Student: The target is ATP-dependent dethiobiotin synthetase BioD from Chitinophaga: MNNIFITGIGTGVGKTIASACVAEALGANYWKPVQAGLQDVTDSQTLRALLSDNTRVKEELYRLRMPASPHLAAAREGITLQEDRIVQRAQELQQPDVPLVIEGAGGLMVPLNKKVFTIDLIKALGARTIIVAQNYLGSINHCLLTAMALRQAEIPVIGWIFSGDHHSNEDDIVGWSQYPRIARIPRVRKVTREFVSMQAELLQPALLQYLSGDGH

The starting nanobody, numbered sequentially rather than by an antibody scheme, is: QLQLVESGGGLVQPGGSLRLSCAASGFTFSENTMAWVRQPHGKGLEYIATIVRTEGLTWYSDSVKGRFTISRDNAKNTLYLQMNSLKPEDTAMYYCARLRPGAGLRNSLYKGQGTQVTVSS

Predicted structure:
Amino acid sequence: MNNIFITGIGTGVGKTIASACVAEALGANYWKPVQAGLQDVTDSQTLRALLSDNTRVKEELYRLRMPASPHLAAAREGITLQEDRIVQRAQELQQPDVPLVIEGAGGLMVPLNKKVFTIDLIKALGARTIIVAQNYLGSINHCLLTAMALRQAEIPVIGWIFSGDHHSNEDDIVGWSQYPRIARIPRVRKVTREFVSMQAELLQPALLQYLSGDGH
Amino acid sequence: QLQLVESGGGLVQPGGSLRLSCAASGFTFSENTMAWVRQPHGKGLEYIATIVRTEGLTWYSDSVKGRFTISRDNAKNTLYLQMNSLKPEDTAMYYCARLRPGAGLRNSLYKGQGTQVTVSS
């Protein structure tokens, strides 16, 4: 099982574009198990536009109308999101030598239901995690809290992807967390397939090194 | 038939320099991202430098940043690695490699036969 979970220090930190770049770099399948909000372009629709092979984008397990936290959106429709169903579907999506890149909703403490948080799902999936960060007032605190939660839960972390142009604090975050830097993905006015392809080429060496254990 | 042939390795004293070359054939060189990887004796592969399809975009590992320079000549189908300020820990077999995003883990790296670099007094 080769599950890679893309999580963030918060909502809107660039997880979807980071997921596209990671999936493109690895030739991986992409899956967002829970989509909340269907009126605008979904994360899966974005991934289909950005990946060189859009057949790698797998269908969501839960598609919820309300753009809210997953547990609230599901409750609005009389649905309880079930961790064991998500885990079972991830197993069904496994392919030999093809990683599965799984994009989470928000950060680690986003509830799926009254009993299960995103961090519990990551552990149940047996996933290695990539943490997506953006620089904003208070983001160091969010980075370090995210790193602490993953370490306490004993979830393996591949490393950081820093999204955006101004990251004067990257070395401190890497040093304090003891998780390596995979890449910085710059901010652009329009994210295109060509942009994702270029970022995938740049981040691939670090990603392969940390996944293979050759980087130790 | 795809081929990557490295040259320019050898024995050099600490602080010295070497320039590695890689002749590429059997594929459209200018459309491919190229890399140098190295393998110290008894150790795993280390990715050390990458150059994307355009010559201006590069990546370097922290172990070589500031000392090594990757470059390419698309007209000659040749990849280069300029290695300066060499250290004993740079001793390794050096491979020219082609990287293919989207090709799957098995097919993402193709490497040549390698050229040995030994840094010792």
């Amino acid at each position: 099982m080769n599950n890679i979970f893309i999580t963030g220090i918060g909502t809107g930190v660039g997880k979807t574009i980071a997921s596209a770049c990671v999936a493109e770099a690895l030739g991986a399948n992409y899956w967002k198990p829970v989509q909340a909000g269907l009126q605008d372009v979904t994360d899966s629709q974005t991934l289909r536009a950005l990946l060189s092979d859009n057949t790698r984008v797998k269908e969501e397990l839960y598609r919820l109308r309300m753009p809210a936290s997953p547990h609230l959106a599901a409750a609005r429709e009389g649905i309880t999101l079930q961790e064991d169903r998500i885990v079972q579907r991830a197993q069904e999506l496994q392919q030999p030598d093809v990683p599965l890149v799984i994009e989470g909703a928000g950060g680690l403490m986003v509830p799926l239901n009254k009993k299960v948080f995103t961090i519990d799902l990551i552990k149940a999936l047996g996933a290695r995690t990539i943490i997506v960060a953006q620089n904003y007032l208070g983001s160091i605190n969010h980075c370090l809290l995210t790193a602490m939660a993953l370490r306490q839960a004993e979830i393996p972390v591949i490393g950081w992807i820093f999204s955006g142009d101004h990251h004067s604090n990257e070395d401190d975050i890497v040093g304090w967390s003891q998780y390596p830097r995979i890449a910085r993905i710059p901010r652009v006015r329009k994210v295109t397939r060509e942009f994702v392809s270029m970022q995938a080429e740049l981040l691939q060496p670090a990603l392969l090194q940390y996944l293979s254990g050759d980087g130790h | 038939q795809l081929q990557l042939v490295e040259s320019g390795g050898g024995l050099v004293q600490p602080g010295g320099s070497l320039r590695l070359s890689c002749a590429a054939s059997g594929f459209t060189f200018s459309e491919n991202t190229m890399a140098w990887v190295r393998q110290p004796h008894g150790k795993g592969l280390e990715y050390i430098a990458t150059i994307v399809r355009t010559e201006g975009l590069t990546w370097y590992s922290d172990s070589v940043k500031g000392r090594f320079t990757i470059s390419r000549d698309n007209a000659k189908n040749t990849l280069y690695l300029q290695m300066n300020s060499l250290k004993p820990e740079d001793t390794a077999m050096y491979y020219c490699a082609r990287l293919r995003p989207g090709a799957g883990l098995r097919n993402s790296l193709y490497k040549g036969q390698g050229t040995q670099v030994t840094v010792s007094s």

Tutor: All the structures and outcomes here come from computation, not from experiment.

Student: The first trial is R106K, in the binder's CDR3 loop. Might this variant be expected to bind the target more poorly?

Tutor: The starting design has no reliable pose, so R106 has no known partners. But no, binding should be similar, and the parent sequence, our best so far, stays. The lysine keeps the positive charge and only grazes target D97.

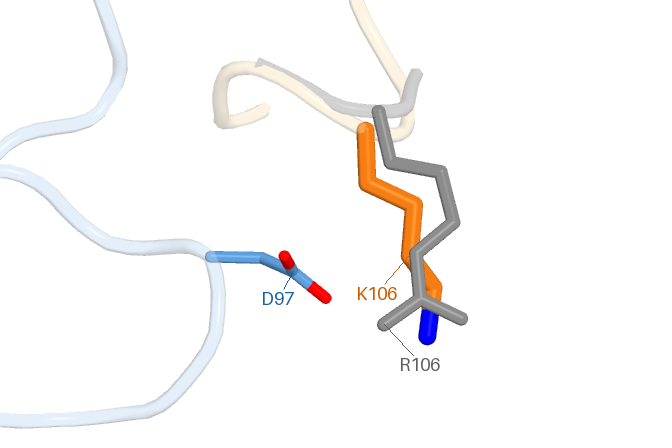
R106K beside target D97, with the old side chain gray, the new one orange and target residues blue. Each close-up shows one of several predicted models, with close polar atoms joined by dashes; only those that persist from model to model count as bonds in the text.

Student: Describe the change in predicted affinity resulting from L99D, also in CDR3.

Tutor: The leucine's contacts are likewise unknown. Predicted affinity falls, so the mutation is dropped. The variant cannot be placed with confidence either, leaving no contacts to explain why a charge does worse than a hydrophobic side chain.

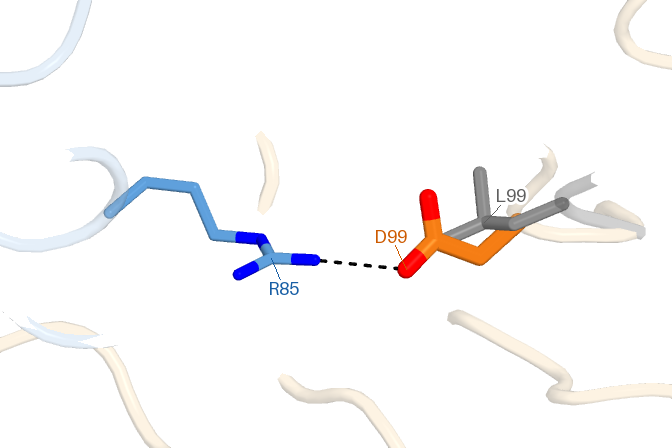
L99D with target R85, the old binder overlaid on the new pose.

Student: What happens to affinity when L57S is introduced into the binder's CDR2?

Tutor: L57 has no established partner. Predicted affinity holds steady, and the parent sequence stays. With the small, polar serine, the pose remains uncertain.

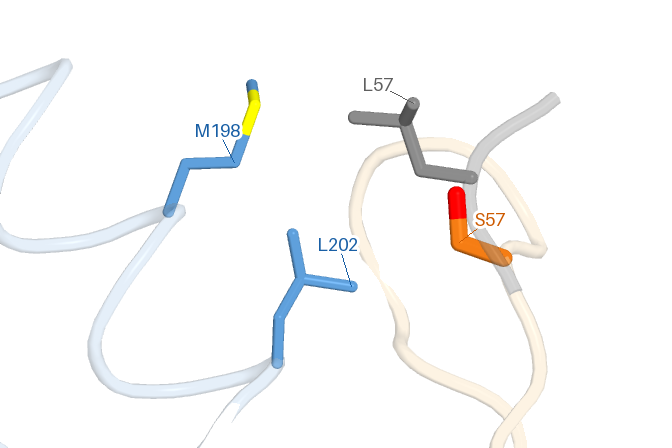
L57S with target M198 and L202.

Student: Characterise the effect on binding of T50H, at the start of CDR2.

Tutor: What the threonine touches is unclear. The effect is neutral: predicted binding is unaltered, so T50 remains. The histidine lies against target L202 and P205 and hydrogen-bonds to the L202 backbone, showing that identifiable contacts need not bring a gain.

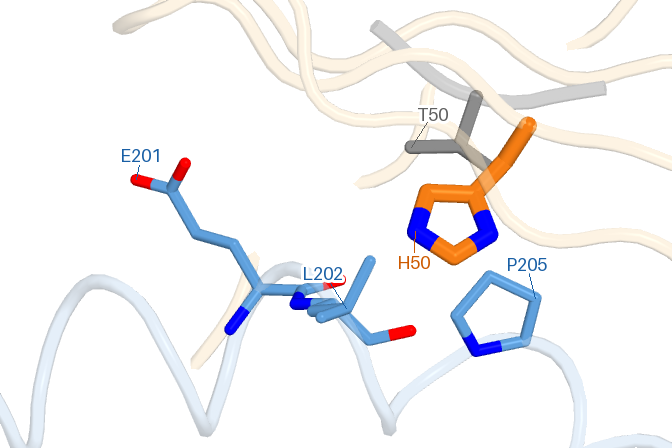
T50H with target E201, L202 and P205.

Student: Classify the L99Y variant as affinity-enhancing, affinity-reducing or neutral.

Tutor: Binder L99 still has no defined contacts. The variant is predicted to be affinity-reducing and is set aside. An aromatic ring may be too bulky here, though without a dependable pose that is a guess.

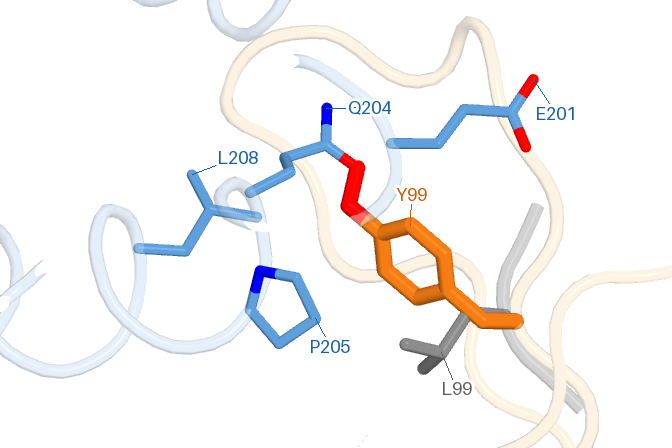
L99Y with target E201, Q204, P205 and L208, the old binder overlaid on the new pose.

Student: Might a variant pairing V52N in CDR2 with L99S be expected to bind more poorly?

Tutor: Neither original residue can be located against the target. Yes, poorer binding is expected, and neither mutation is kept. Both replace hydrophobic side chains with polar ones, but the pose stays unresolved and their effects cannot be separated.

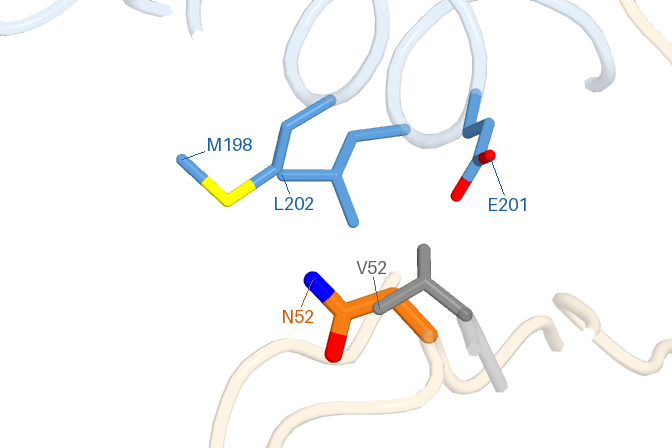
V52N with target M198, E201 and L202.

Student: Describe the change in predicted affinity resulting from R100G in CDR3.

Tutor: The arginine's partners are unknown. Predicted affinity falls, so the parent sequence stands. Glycine removes the side chain and may loosen the loop, but there is no trustworthy pose to support that.

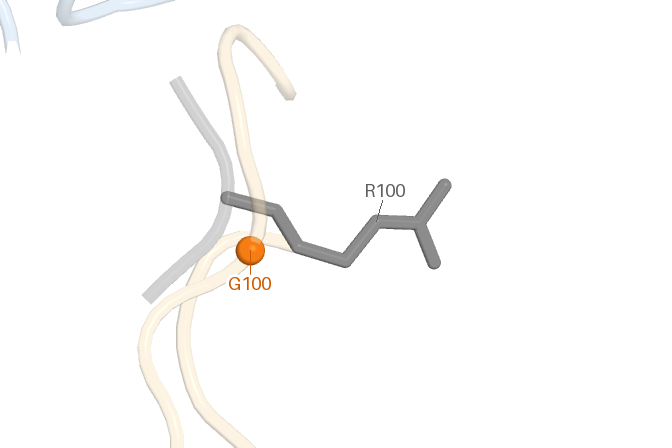
R100G, with no target residue near enough to draw.

Student: What happens to affinity when T33N in CDR1 and L57Y in CDR2 are introduced together?

Tutor: Neither T33 nor L57 has assignable contacts. Predicted affinity holds steady, and the pair is not carried forward. The asparagine rests against target E201 and hydrogen-bonds to it, while the tyrosine meets target L202, for no apparent net benefit.

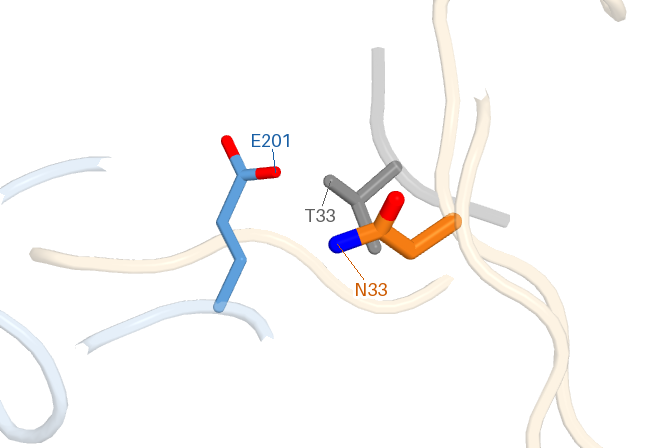
T33N with target E201.

Student: Characterise the effect of V52F together with R100Q on binding.

Tutor: Binder V52 and R100 have no settled place on the target. The effect is strongly favourable: predicted binding improves greatly, and this becomes the parent sequence. F52 packs against target E201, L202 and P205, and Q100 forms a hydrogen bond with target Q204 that involves the backbone. The ring plausibly anchors the binder by covering nonpolar parts of this helical surface, but neither mutation can take sole credit.

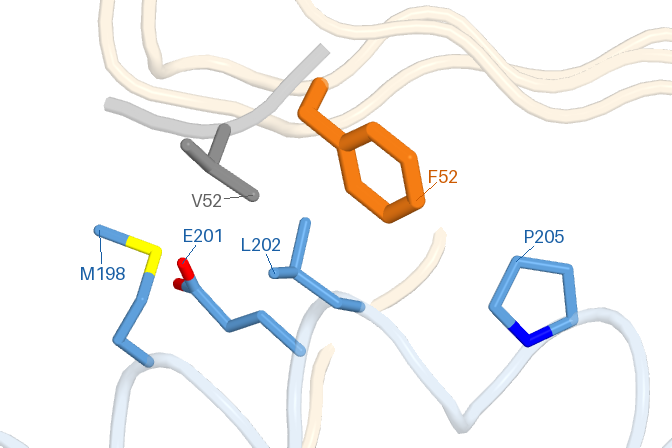
V52F with target M198, E201, L202 and P205.

Student: Against this new parent sequence, classify L99I as affinity-enhancing, affinity-reducing or neutral.

Tutor: L99 only brushes target Q204 and P205. The variant is predicted to be sharply affinity-reducing, so leucine stays. The pose becomes uncertain again, which such light contacts do not explain. Perhaps leucine's exact shape supports CDR3, which would also fit the losses with aspartate and tyrosine.

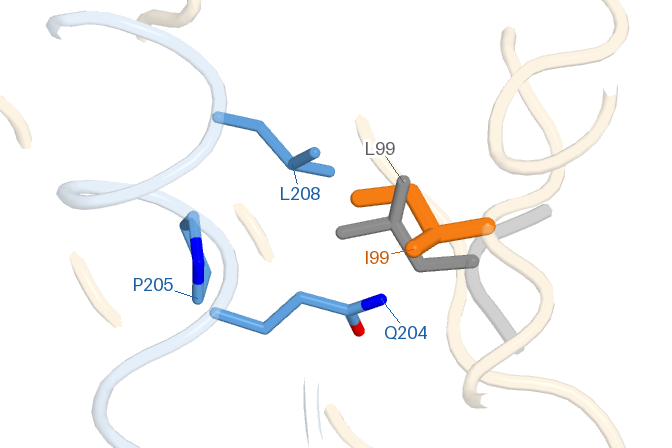
L99I with target Q204, P205 and L208.

Student: Might R53L in CDR2, combined with L99F, be expected to weaken binding?

Tutor: R53 lies against target E201 and forms a salt bridge with it, while L99 skims target Q204 and P205. Yes, far poorer binding is expected, and both mutations are discarded. No reliable pose remains. The lost charge pair, the larger residue at 99, or both could be responsible.

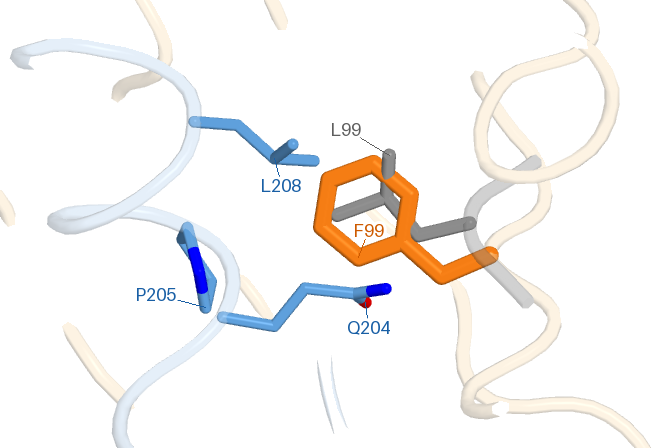
L99F with target Q204, P205 and L208.

Student: Describe the change in predicted affinity resulting from T54H in CDR2.

Tutor: T54 makes no consistent contact with the target. Predicted affinity rises, and the mutation joins the parent sequence. H54 packs against target M198 and hydrogen-bonds to target E201, and binder P101 gains contact with target Q204. Histidine probably reaches further than threonine, offering a flat face to the methionine and a donor to the glutamate.

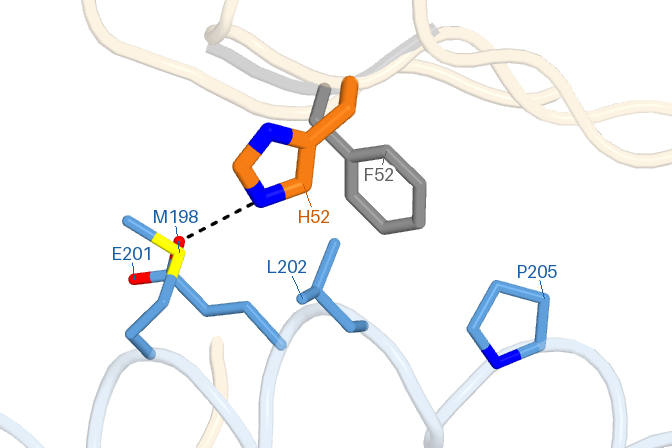
F52H with target M198, E201, L202 and P205.

Student: That passes over F52H, the trial just before T54H. What happens to affinity when it is introduced into the parent sequence of that point?

Tutor: F52 covers target E201, L202 and P205. Predicted affinity falls steeply, so phenylalanine is retained. The histidine variant has no dependable pose, suggesting that a smaller, more polar ring suits this patch poorly. T54H then follows, and is carried forward.

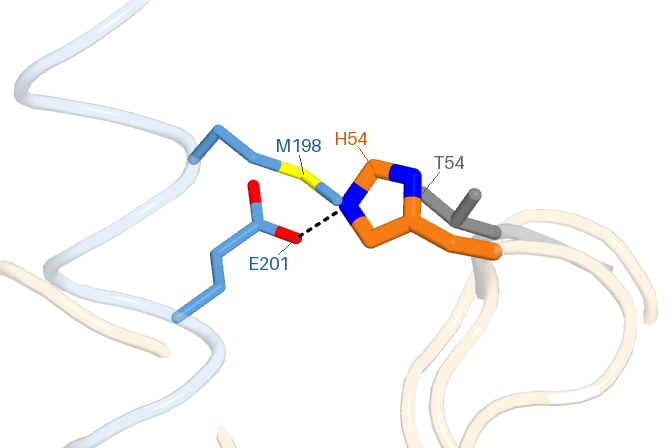
T54H with target M198 and E201.

Student: With H54 in the parent sequence, characterise the effect of R53Y on binding.

Tutor: R53 forms its salt bridge with target E201. The effect is very unfavourable: predicted binding suffers badly, and arginine stays. The variant can no longer be placed confidently. Tyrosine can donate a hydrogen bond but has no positive charge, so the charge pairing probably matters.

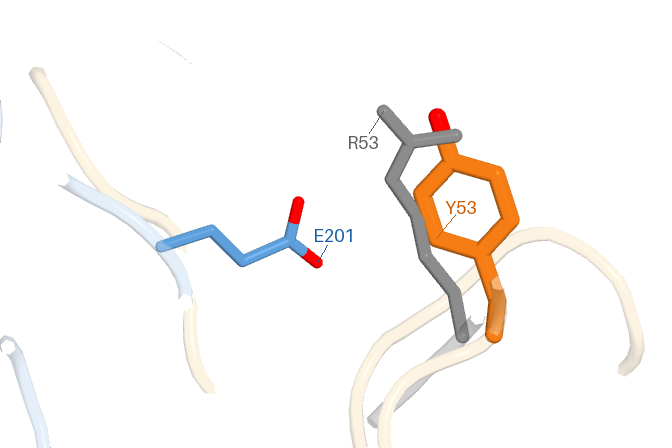
R53Y with target E201.

Student: Classify P101I, in CDR3, as affinity-enhancing, affinity-reducing or neutral.

Tutor: P101 sits against target E201 and Q204. The variant is predicted to be affinity-enhancing and becomes the parent sequence. I101 keeps both partners and adds target E24, A25, S197 and A200. Binder L105 gains a backbone-to-backbone hydrogen bond with target L26, while binder G102 loses one with target A25. Isoleucine seems to fill the space between two helical stretches, and removing proline may let the loop resettle.

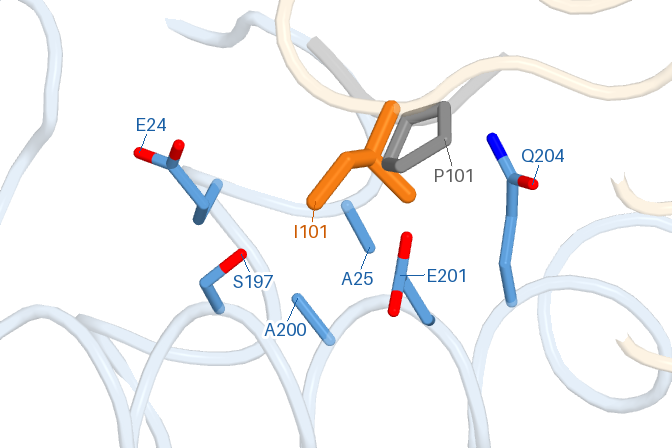
P101I with target E24, A25, S197, A200, E201 and Q204.

Student: Might the F52N variant be expected to bind more poorly?

Tutor: F52 still rests on target E201, L202 and P205. Yes, much poorer binding is expected, and the mutation is rejected. Asparagine only just reaches E201 and L202, and the hydrogen bonds from binder H54 to target E201 and from binder L105 to target L26 disappear. The large nonpolar ring likely steadies the wider interface.

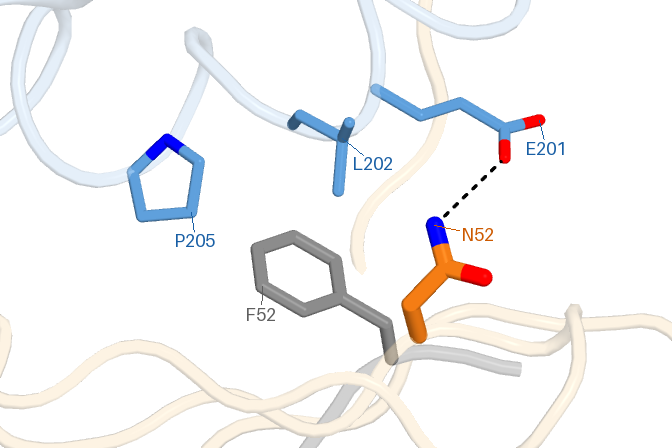
F52N with target E201, L202 and P205.

Student: Which design is best overall?

Tutor: The one carrying V52F, T54H, R100Q and P101I, which has a confidently modelled interface and is predicted to bind far better than the start: QLQLVESGGGLVQPGGSLRLSCAASGFTFSENTMAWVRQPHGKGLEYIATIFRHEGLTWYSDSVKGRFTISRDNAKNTLYLQMNSLKPEDTAMYYCARLQIGAGLRNSLYKGQGTQVTVSS

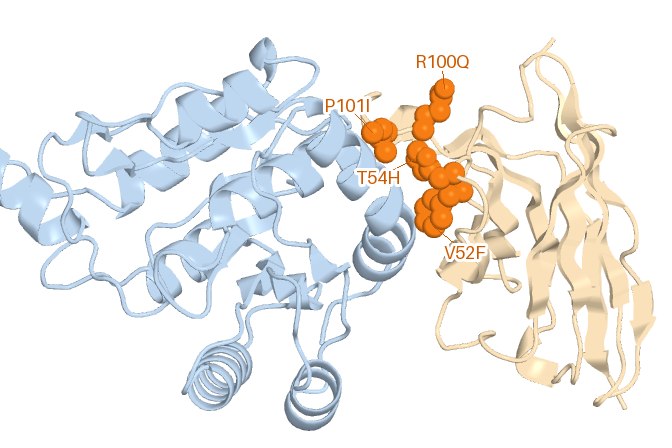
The final complex, with the target pale blue, the binder pale orange and side chains that differ from the start as orange spheres.

Student: What does this target want from a binder?

Tutor: The predictions favor a CDR2 gathered around target E201: a nonpolar aromatic ring at 52 that also covers target L202 and P205, a positive arginine at 53, and a histidine at 54 that also reaches target M198. In CDR3 they favor hydrophobic isoleucine at 101, between the helical stretches, next to Q100, whose own contribution is not isolated.

Unchanged residues complete the interface. Binder Y47, T50 and W59 together cover target P205, A206, L208 and Q209. The backbones of binder G102 and L105 bond to those of target E24, L26 and D97, and binder R106 forms a salt bridge with target D97.

The predictions argue against smaller polar residues at 52, losing the charge at 53, glycine at 100, and replacing binder L99, however little it touches the target.